The target is a DUF4258 domain-containing protein from a Chloroflexota bacterium. Its binding site spans helices, strands and a loop, and mixes charged side chains with hydrophobic ones.

Target sequence: MEEYDYTPGGRRLTKHAARRLVDRYVDVDDVIDNFSQRFAQDDGAQVFVKRRKANGYDVVIADSAGIVTVLVNVSKREIHNLARNYGWR

The binder is a nanobody that starts as: QVQLQESGGGLVQPGGSLRLSCAASGDTFFIYESGWYRQSPGKQRELVATIISSGDTNHVYSVKGRFTISRENAKNAWYLQMNSLKPEDTGVYYCHADDFIAKESWGQGTQVTVSS

Folding the sequences together gives this model.
């Protein structure tokens, strides 16, 4: 029996992404719907970045199967480093 | 990919202090979440504290005010300052990290024993 966690908007979550969301909240559907920037990653995944009101950025990575991972409150420097390493374009 | 090495464990009297260190090596370009877990014999491994790359920390209730996690991003290292130690803190302490894509790494563990 296959069971998946989903966002309120019906997007499928990996177990890891679901676990990260329990630890530190981010509204995944809002990031995807109202992103500040969007990139394609070298492996074909899509990257959604939303600027927080205070400092930092929330990041959602998604592919055809669902939400791969989330990062909460990362810095602009970290965004640039990830973009270089994973080929965000 | 990422290798983690703990240090700083040992035997200490109740009320004493220890400082655990975790050093990361290998493919360390981005370590997102860092932390410490512990396990007593016959019990499940339990979270003690986490710190993410922004510096945001989380400590379980039983250690708040006694333990402090800290992190040096430039050195790929994090620490657990353990004060006011109690016998119930006895266990094997594991450092833990995950990266951008949630690939987890664990240390081998360091023993902490709090006994008279």
């Amino acid at each position: 029996m296959e069971e998946y966690d989903y966002t309120p908007g019906g997007r499928r979550l990996t177990k890891h992404a679901a676990r990260r969301l329990v630890d530190r909240y981010v509204d995944v559907d809002d990031v995807i719907d109202n992103f500040s920037q969007r990139f394609a990653q070298d492996d074909g995944a899509q990257v959604f970045v939303k600027r927080r009101k205070a400092n930092g950025y929330d990041v959602v990575i998604a592919d055809s199967a669902g939400i791969v991972t989330v990062l909460v409150n990362v810095s602009k420097r970290e965004i640039h480093n990830l973009a270089r390493n994973y080929g965000w374009r | 990919q990422v290798q983690l090495q703990e240090s700083g464990g040992g035997l200490v009297q109740p009320g004493g202090s220890l400082r655990l260190s975790c050093a990361a090596s290998g493919d360390t370009f981005f370590i997102y979440e860092s932390g410490w877990y512990r396990q007593s014999p016959g019990k499940q491994r339990e979270l003690v504290a986490t710190i993410i790359s922004s510096g945001d920390t989380n400590h379980v209730y039983s250690v708040k005010g006694r333990f402090t996690i800290s992190r040096e991003n430039a050195k790929n290292a994090w620490y657990l300052q353990m004060n006011s130690l109690k016998p119930e803190d006895t266990g094997v302490y594991y450092c833990h990290a995950d990266d951008f894509i949630a690939k987890e790494s664990w240390g081998q563990g360091t023993q902490v024993t709090v006994s008279s």

Numbering runs sequentially along each chain and follows no antibody scheme. All structures and binding outcomes here are computed predictions, not measurements.

At the start, the binder's CDR1 loop lies against target residues including Leu71 and Leu82, CDR2 gathers around target Arg24, and CDR3 reaches from target Arg20 to Tyr86. Each variant is built on and compared with the baseline, the best design so far.

## Variant 1

Phe30→Trp + Thr50→Leu: probably a far worse binder, according to the prediction. In the baseline, Phe30 rests against target Leu71, Glu78 and Leu82, while Thr50 hydrogen-bonds to target Arg24. The variant cannot be placed reliably. Tryptophan may be too bulky, and leucine lacks a hydroxyl, so either could be responsible.

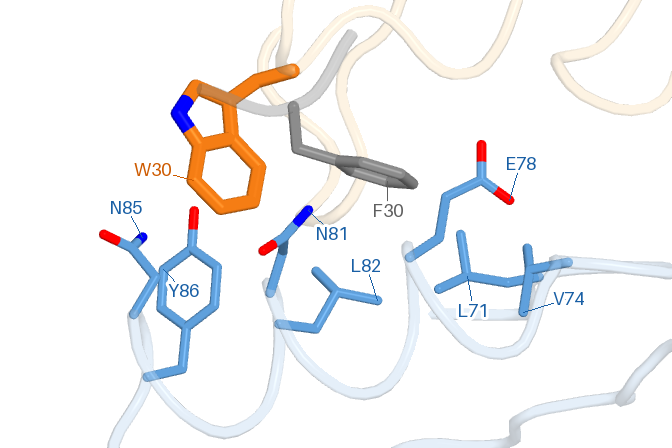
Binder Phe30→Trp, with the old side chain gray, the new one orange, and target residues including Leu71, Glu78 and Leu82 blue. These views use one predicted model apiece and draw its polar contacts as dashes; only those that persist from model to model count as bonds in the text.

## Variant 2

Predicted binding after Phe29→Val + Ile52→Val + Asp56→Glu: sharply reduced. Phe29 originally touches target Leu82 and Asn85, while Ile52 packs against target Arg24 and Asp56 forms a salt bridge with it. No convincing complex emerges. Charge and hydrophobic character are preserved, suggesting that side-chain size matters somewhere among these positions.

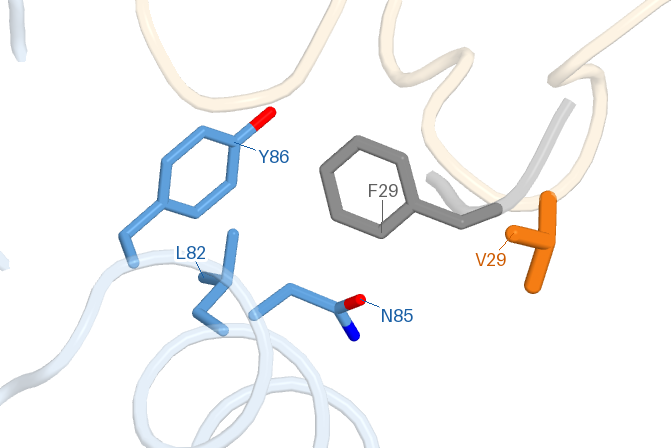
Binder Phe29→Val beside target Leu82, Asn85 and Tyr86.

## Variant 3

With Tyr32→Phe + Asn58→Leu present, the binder's hold is expected to loosen greatly. Baseline Tyr32 lies against target Arg20, Leu71 and Val74 and hydrogen-bonds to the Val72 backbone, whereas Asn58 only grazes target Arg24. The variant's placement is uncertain. Losing the tyrosine hydroxyl is a plausible cause, though it is not tested alone.

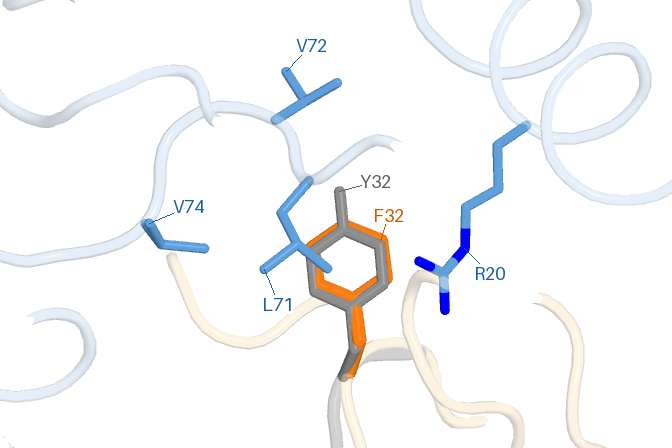
Binder Tyr32→Phe, overlaid on the baseline pose, with target Arg20, Leu71, Val72 and Val74.

## Variant 4

Glu33→His + Ile101→Met: probably a better binder, as modelled. Glu33 forms a salt bridge with target Arg24 but sits near the like-charged Asp23. His33 gives up that bridge, hydrogen-bonds to Asp23 and packs against target Arg20. Meanwhile, Met101 reaches target Ile61 and Tyr86, where isoleucine makes no consistent contact.

Binder Thr50 and Asn58 also gain hydrogen bonds to Asp23, although Tyr32 and the CDR3 backbone lose contacts with Arg20. Relief of repulsion, new hydrophobic packing or both could explain the gain. Both substitutions enter the baseline.

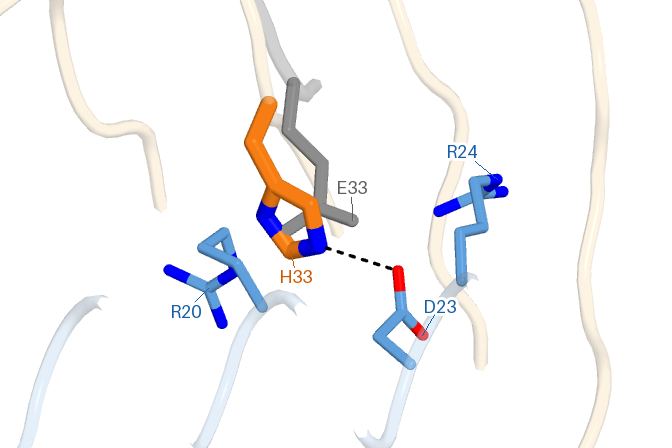
Binder Glu33→His among target Arg20, Asp23 and Arg24.

## Variant 5

Computed binding after Phe29→Leu + Ser53→Gly + Asp98→Thr: much reduced. Baseline Phe29 leans on the target helix around Asn85, Ser53 hydrogen-bonds to target Glu78, and Asp98 engages target His16 and Arg20. No dependable binding mode remains, perhaps because glycine cannot supply the hydroxyl or threonine the charge that pairs with Arg20.

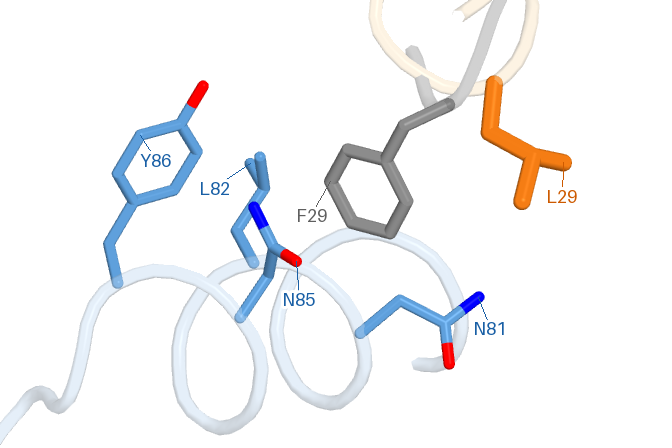
Binder Phe29→Leu, overlaid on the baseline pose, with target Asn81, Leu82, Asn85 and Tyr86.

## Variant 6

Provided Phe29→Leu + Ala102→Thr is present, the binder's hold is predicted to stay about the same. Leu29 loses phenylalanine's packing against target Asn81, Leu82, Asn85 and Tyr86, while Thr102 touches target His16 as alanine does. The Phe29 contacts therefore seem dispensable, which points to position 53 or 98 as the trouble in variant 5. The baseline is unchanged.

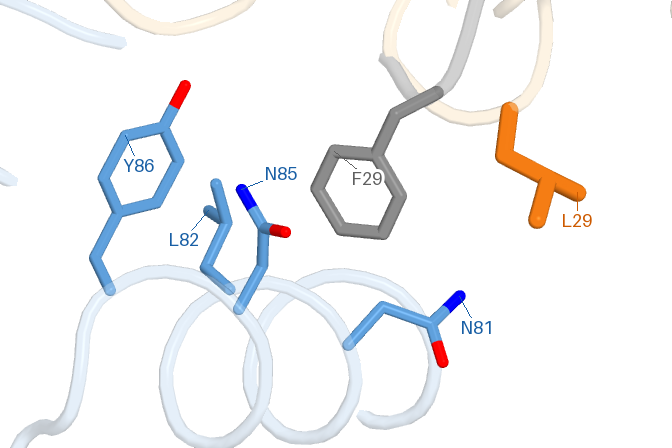
Binder Phe29→Leu beside target Asn81, Leu82, Asn85 and Tyr86.

## Variant 7

Asp56→Leu + Asp98→Tyr: probably a much weaker binder, by prediction. These aspartates form salt bridges with target Arg24 and Arg20, respectively. Neither replacement can balance an arginine's positive charge, which may be why the variant finds no clear position on the target.

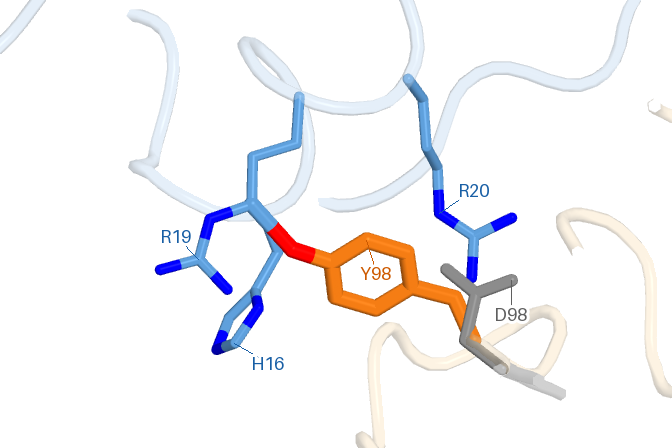
Binder Asp98→Tyr near target His16, Arg19 and Arg20.

## Variant 8

Modelled binding after Tyr32→Val + Asp56→Ser + Phe100→Gly: greatly reduced. Baseline Phe100 nestles among target residues including Ile61, Leu71, Leu82 and Tyr86, and Tyr32 covers target Leu71 and Val74. No credible complex is obtained. Removing both rings probably uncovers this hydrophobic surface, while serine forfeits the salt bridge to target Arg24.

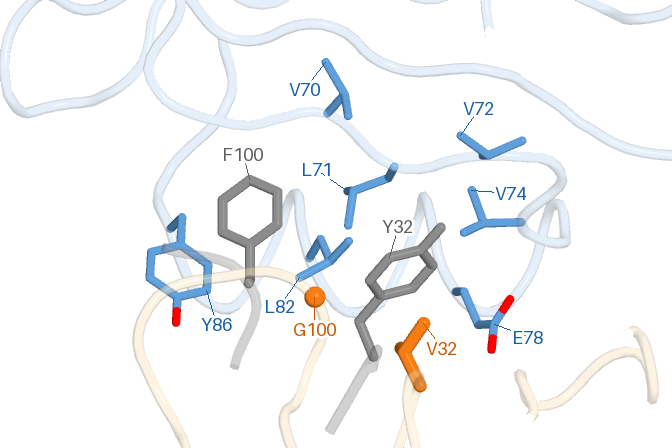
Binder Phe100→Gly and Tyr32→Val with target Leu71, Val74, Leu82 and Tyr86.

## Variant 9

With Ser53→Pro + Asp98→Asn in place, the binder's grip is expected to loosen severely. Its orientation becomes uncertain. Proline restricts the backbone and cannot donate serine's hydrogen bond to target Glu78. Asparagine keeps aspartate's shape but lacks the charge for target Arg20. Either loss might suffice.

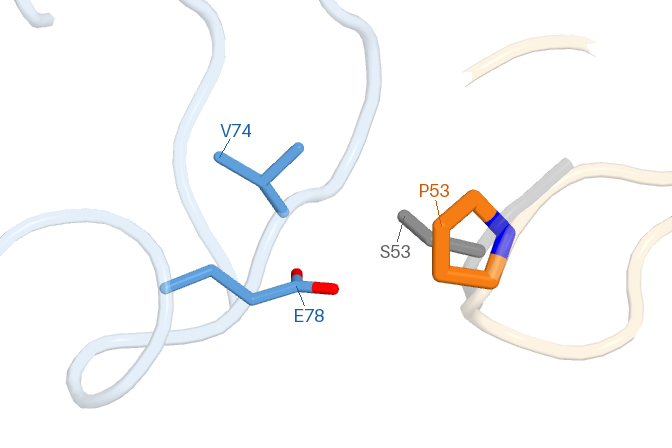
Binder Ser53→Pro, overlaid on the baseline pose, with target Val74 and Glu78.

## Variant 10

Thr50→Ser + Asp56→Arg + Asn58→Thr: probably a far poorer binder, as computed. The original residues form a polar network with target Asp23 and Arg24, and the variant has no well-defined interface. Charge reversal is the likeliest cause, since it puts an arginine where the binder faces Arg24, but the subtler substitutions may contribute.

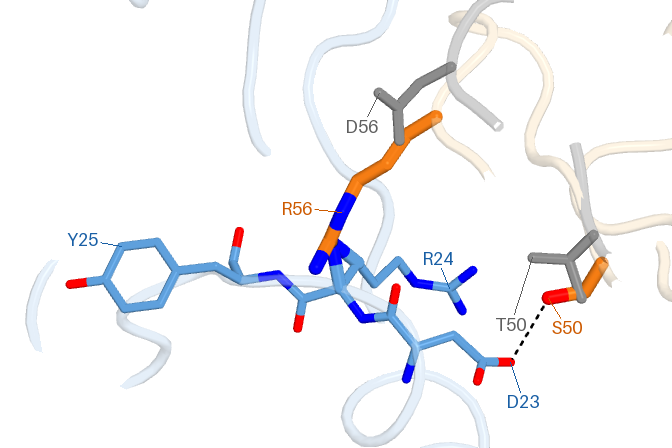
Binder Thr50→Ser and Asp56→Arg beside target Asp23, Arg24 and Tyr25.

## Variant 11

Predicted binding after Ser53→Thr + Phe100→Tyr + Ala102→Gly: improved, tentatively. Thr53 retains the hydrogen bond to target Glu78. Tyr100 keeps its ring against target Leu71 and Leu82 and adds its own hydrogen bond to Glu78, while leaving Gln41, Ile61, Tyr86 and Trp88. Gly102 largely releases target His16.

Elsewhere, binder Phe30 shifts onto target Asn85 and Tyr86, and Asn58 gains a further hydrogen bond to target Asp23. Tyrosine plausibly suits a hydrophobic patch with an acidic edge, although no substitution can be credited individually. All three enter the baseline.

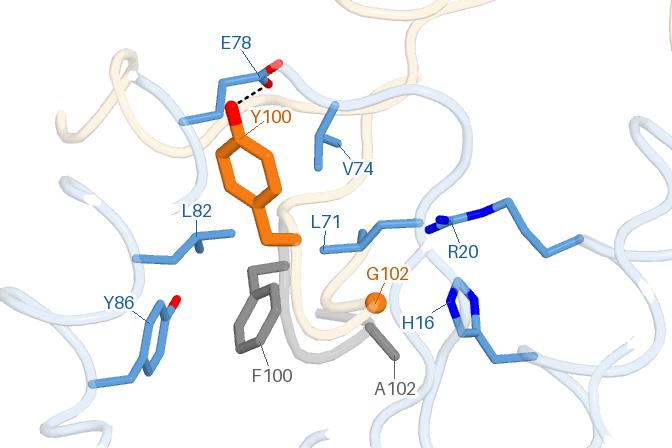
Binder Phe100→Tyr and Ala102→Gly with target His16, Leu71, Glu78 and Leu82.

## Variant 12

Provided Asn58→Ile + Asp98→Ile is present, the binder's hold is predicted to weaken drastically. Isoleucine can reproduce neither the hydrogen bonds from Asn58 to target Asp23 nor the salt bridge from Asp98 to target Arg20. No reliable arrangement results, consistent with these charged residues needing polar partners.

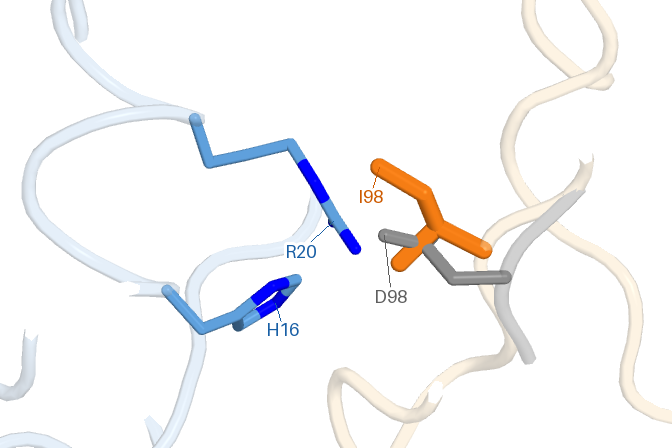
Binder Asp98→Ile, overlaid on the baseline pose, with target His16 and Arg20.

## Variant 13

Ile51→Val + Asn58→Tyr: probably a worse binder, by prediction. Position 51 only brushes target Arg24 before and after. Tyr58 rests against target Asp23 but loses asparagine's hydrogen bonds to its side chain and backbone. Packing seems a poor exchange for those bonds, though an indirect effect of Val51 remains possible.

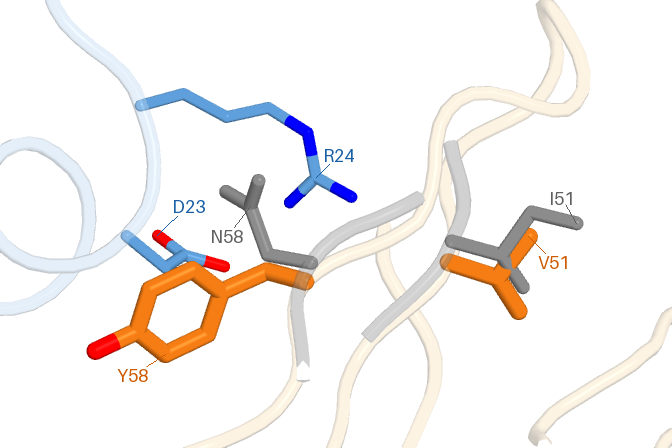
Binder Asn58→Tyr and Ile51→Val near target Asp23 and Arg24.

## Variant 14

Computed binding after Phe29→Trp + Asp99→Gly: reduced, tentatively. Both original residues make little contact in this baseline. Trp29 spreads over target Asn81, Leu82, Asn85 and Tyr86, and the Gly99 backbone hydrogen-bonds to target Arg20. However, binder Phe30 moves off Asn85 and Tyr86, and Asn58 loses a bond to target Asp23. These shifts, or glycine's flexibility, may outweigh the added contacts.

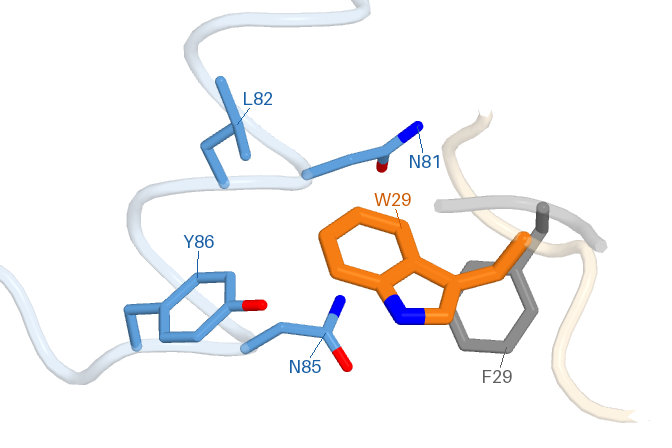
Binder Phe29→Trp beside target Asn81, Leu82, Asn85 and Tyr86.

## Variant 15

With Tyr100→His + Met101→Thr present, the binder's hold is expected to loosen greatly. His100 still touches target Leu71 and Leu82 and hydrogen-bonds to Glu78. Thr101 keeps target Tyr86 but loses methionine's contacts with Gln41 and Ile61. Both replacements are smaller and more polar, suggesting that the hydrogen bond needs hydrophobic bulk alongside it.

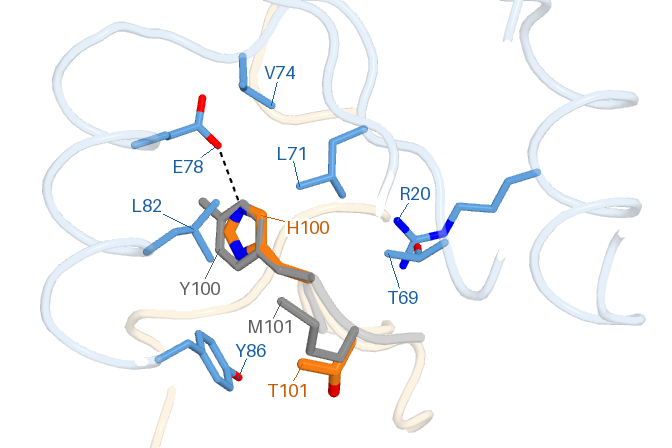
Binder Tyr100→His and Met101→Thr with target Leu71, Glu78, Leu82 and Tyr86.

## Variant 16

Thr53→His + Tyr100→Lys: probably a far worse binder, as modelled. Both hydroxyls that bond to target Glu78 disappear, and the complex is poorly defined. Lysine could in principle pair with Glu78, but its charge may sit badly beside target Leu71 and Leu82. Histidine may also crowd position 53.

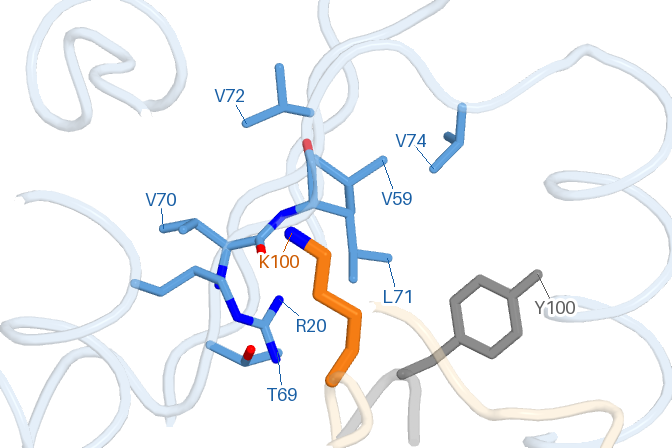
Binder Tyr100→Lys, overlaid on the baseline pose, with target Arg20, Thr69, Leu71 and Val74.

## Variant 17

Predicted binding after Tyr32→Met + Ile52→Gly: steeply reduced. Methionine lacks the ring and hydroxyl with which Tyr32 meets the target strand around Val72, and glycine removes the side chain lying against target Arg24. Either loss could explain why no trustworthy placement is found.

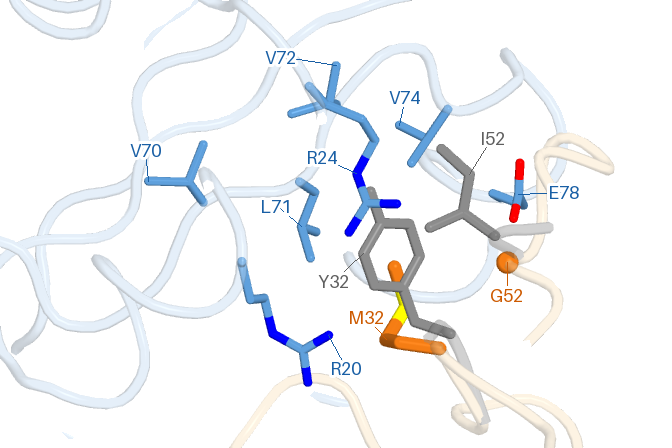
Binder Tyr32→Met and Ile52→Gly with target Arg20, Arg24, Leu71, Val72 and Val74.

## Variant 18

With Asp56→Phe + Tyr100→Glu in place, the binder's grip is predicted to slacken severely. Phe56 cannot keep the salt bridge to target Arg24. Glu100 replaces a ring that covers target Leu71 and Leu82 with a charge likely to repel neighboring Glu78. No convincing bound structure emerges.

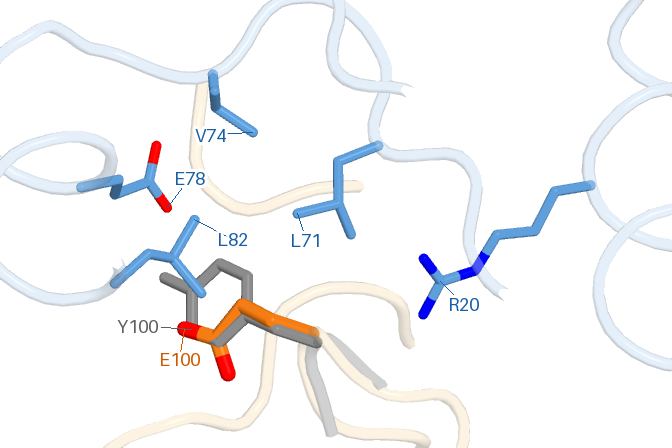
Binder Tyr100→Glu near target Leu71, Glu78 and Leu82.

## The resulting design

The best design is variant 11, which carries Glu33→His + Ser53→Thr + Phe100→Tyr + Ile101→Met + Ala102→Gly. It is predicted to bind far better than the starting nanobody, and its interface is modelled with confidence.

Final sequence: QVQLQESGGGLVQPGGSLRLSCAASGDTFFIYHSGWYRQSPGKQRELVATIITSGDTNHVYSVKGRFTISRENAKNAWYLQMNSLKPEDTGVYYCHADDYMGKESWGQGTQVTVSS

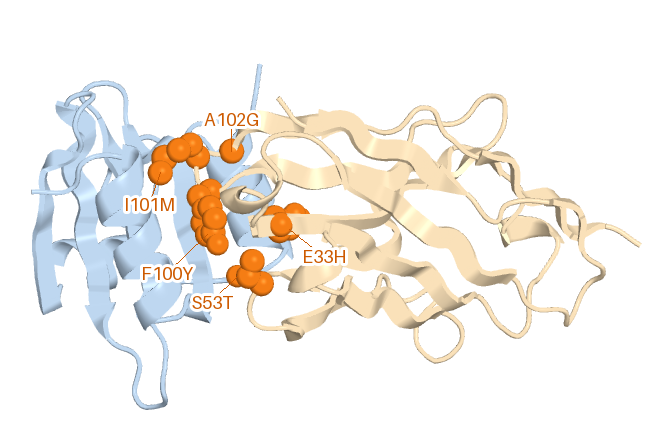
The whole final complex, with the target pale blue, the binder pale orange and side chains that differ from the start as orange spheres.

## What the target wants

Around target Arg20, Asp23 and Arg24, the predictions favor matched polar partners: binder Asp98 and Asp56 for the arginines, and His33, Thr50 and Asn58 for the aspartate. Binder Ile52 adds packing against Arg24, and Glu104 pairs with target Arg19.

On the hydrophobic surface, they favor large side chains. Binder Tyr32 and Tyr100 cover target Leu71 while hydrogen-bonding to the Val72 backbone and Glu78, respectively. A small hydroxyl-bearing residue at binder position 53 also serves Glu78. The binder's long, flexible Met101 reaches target Ile61, and its Phe30 covers target Asn85 and Tyr86. Binder positions 29 and 102 appear more tolerant.

The predictions disfavor replacing the binder's Asp56, Asp98 or Tyr32, placing an acid beside target Asp23 or Glu78, trading hydrogen bonds for bulk, and shrinking binder positions 100 and 101. Because substitutions always come in groups here, each preference is an inference, firmest where several variants agree.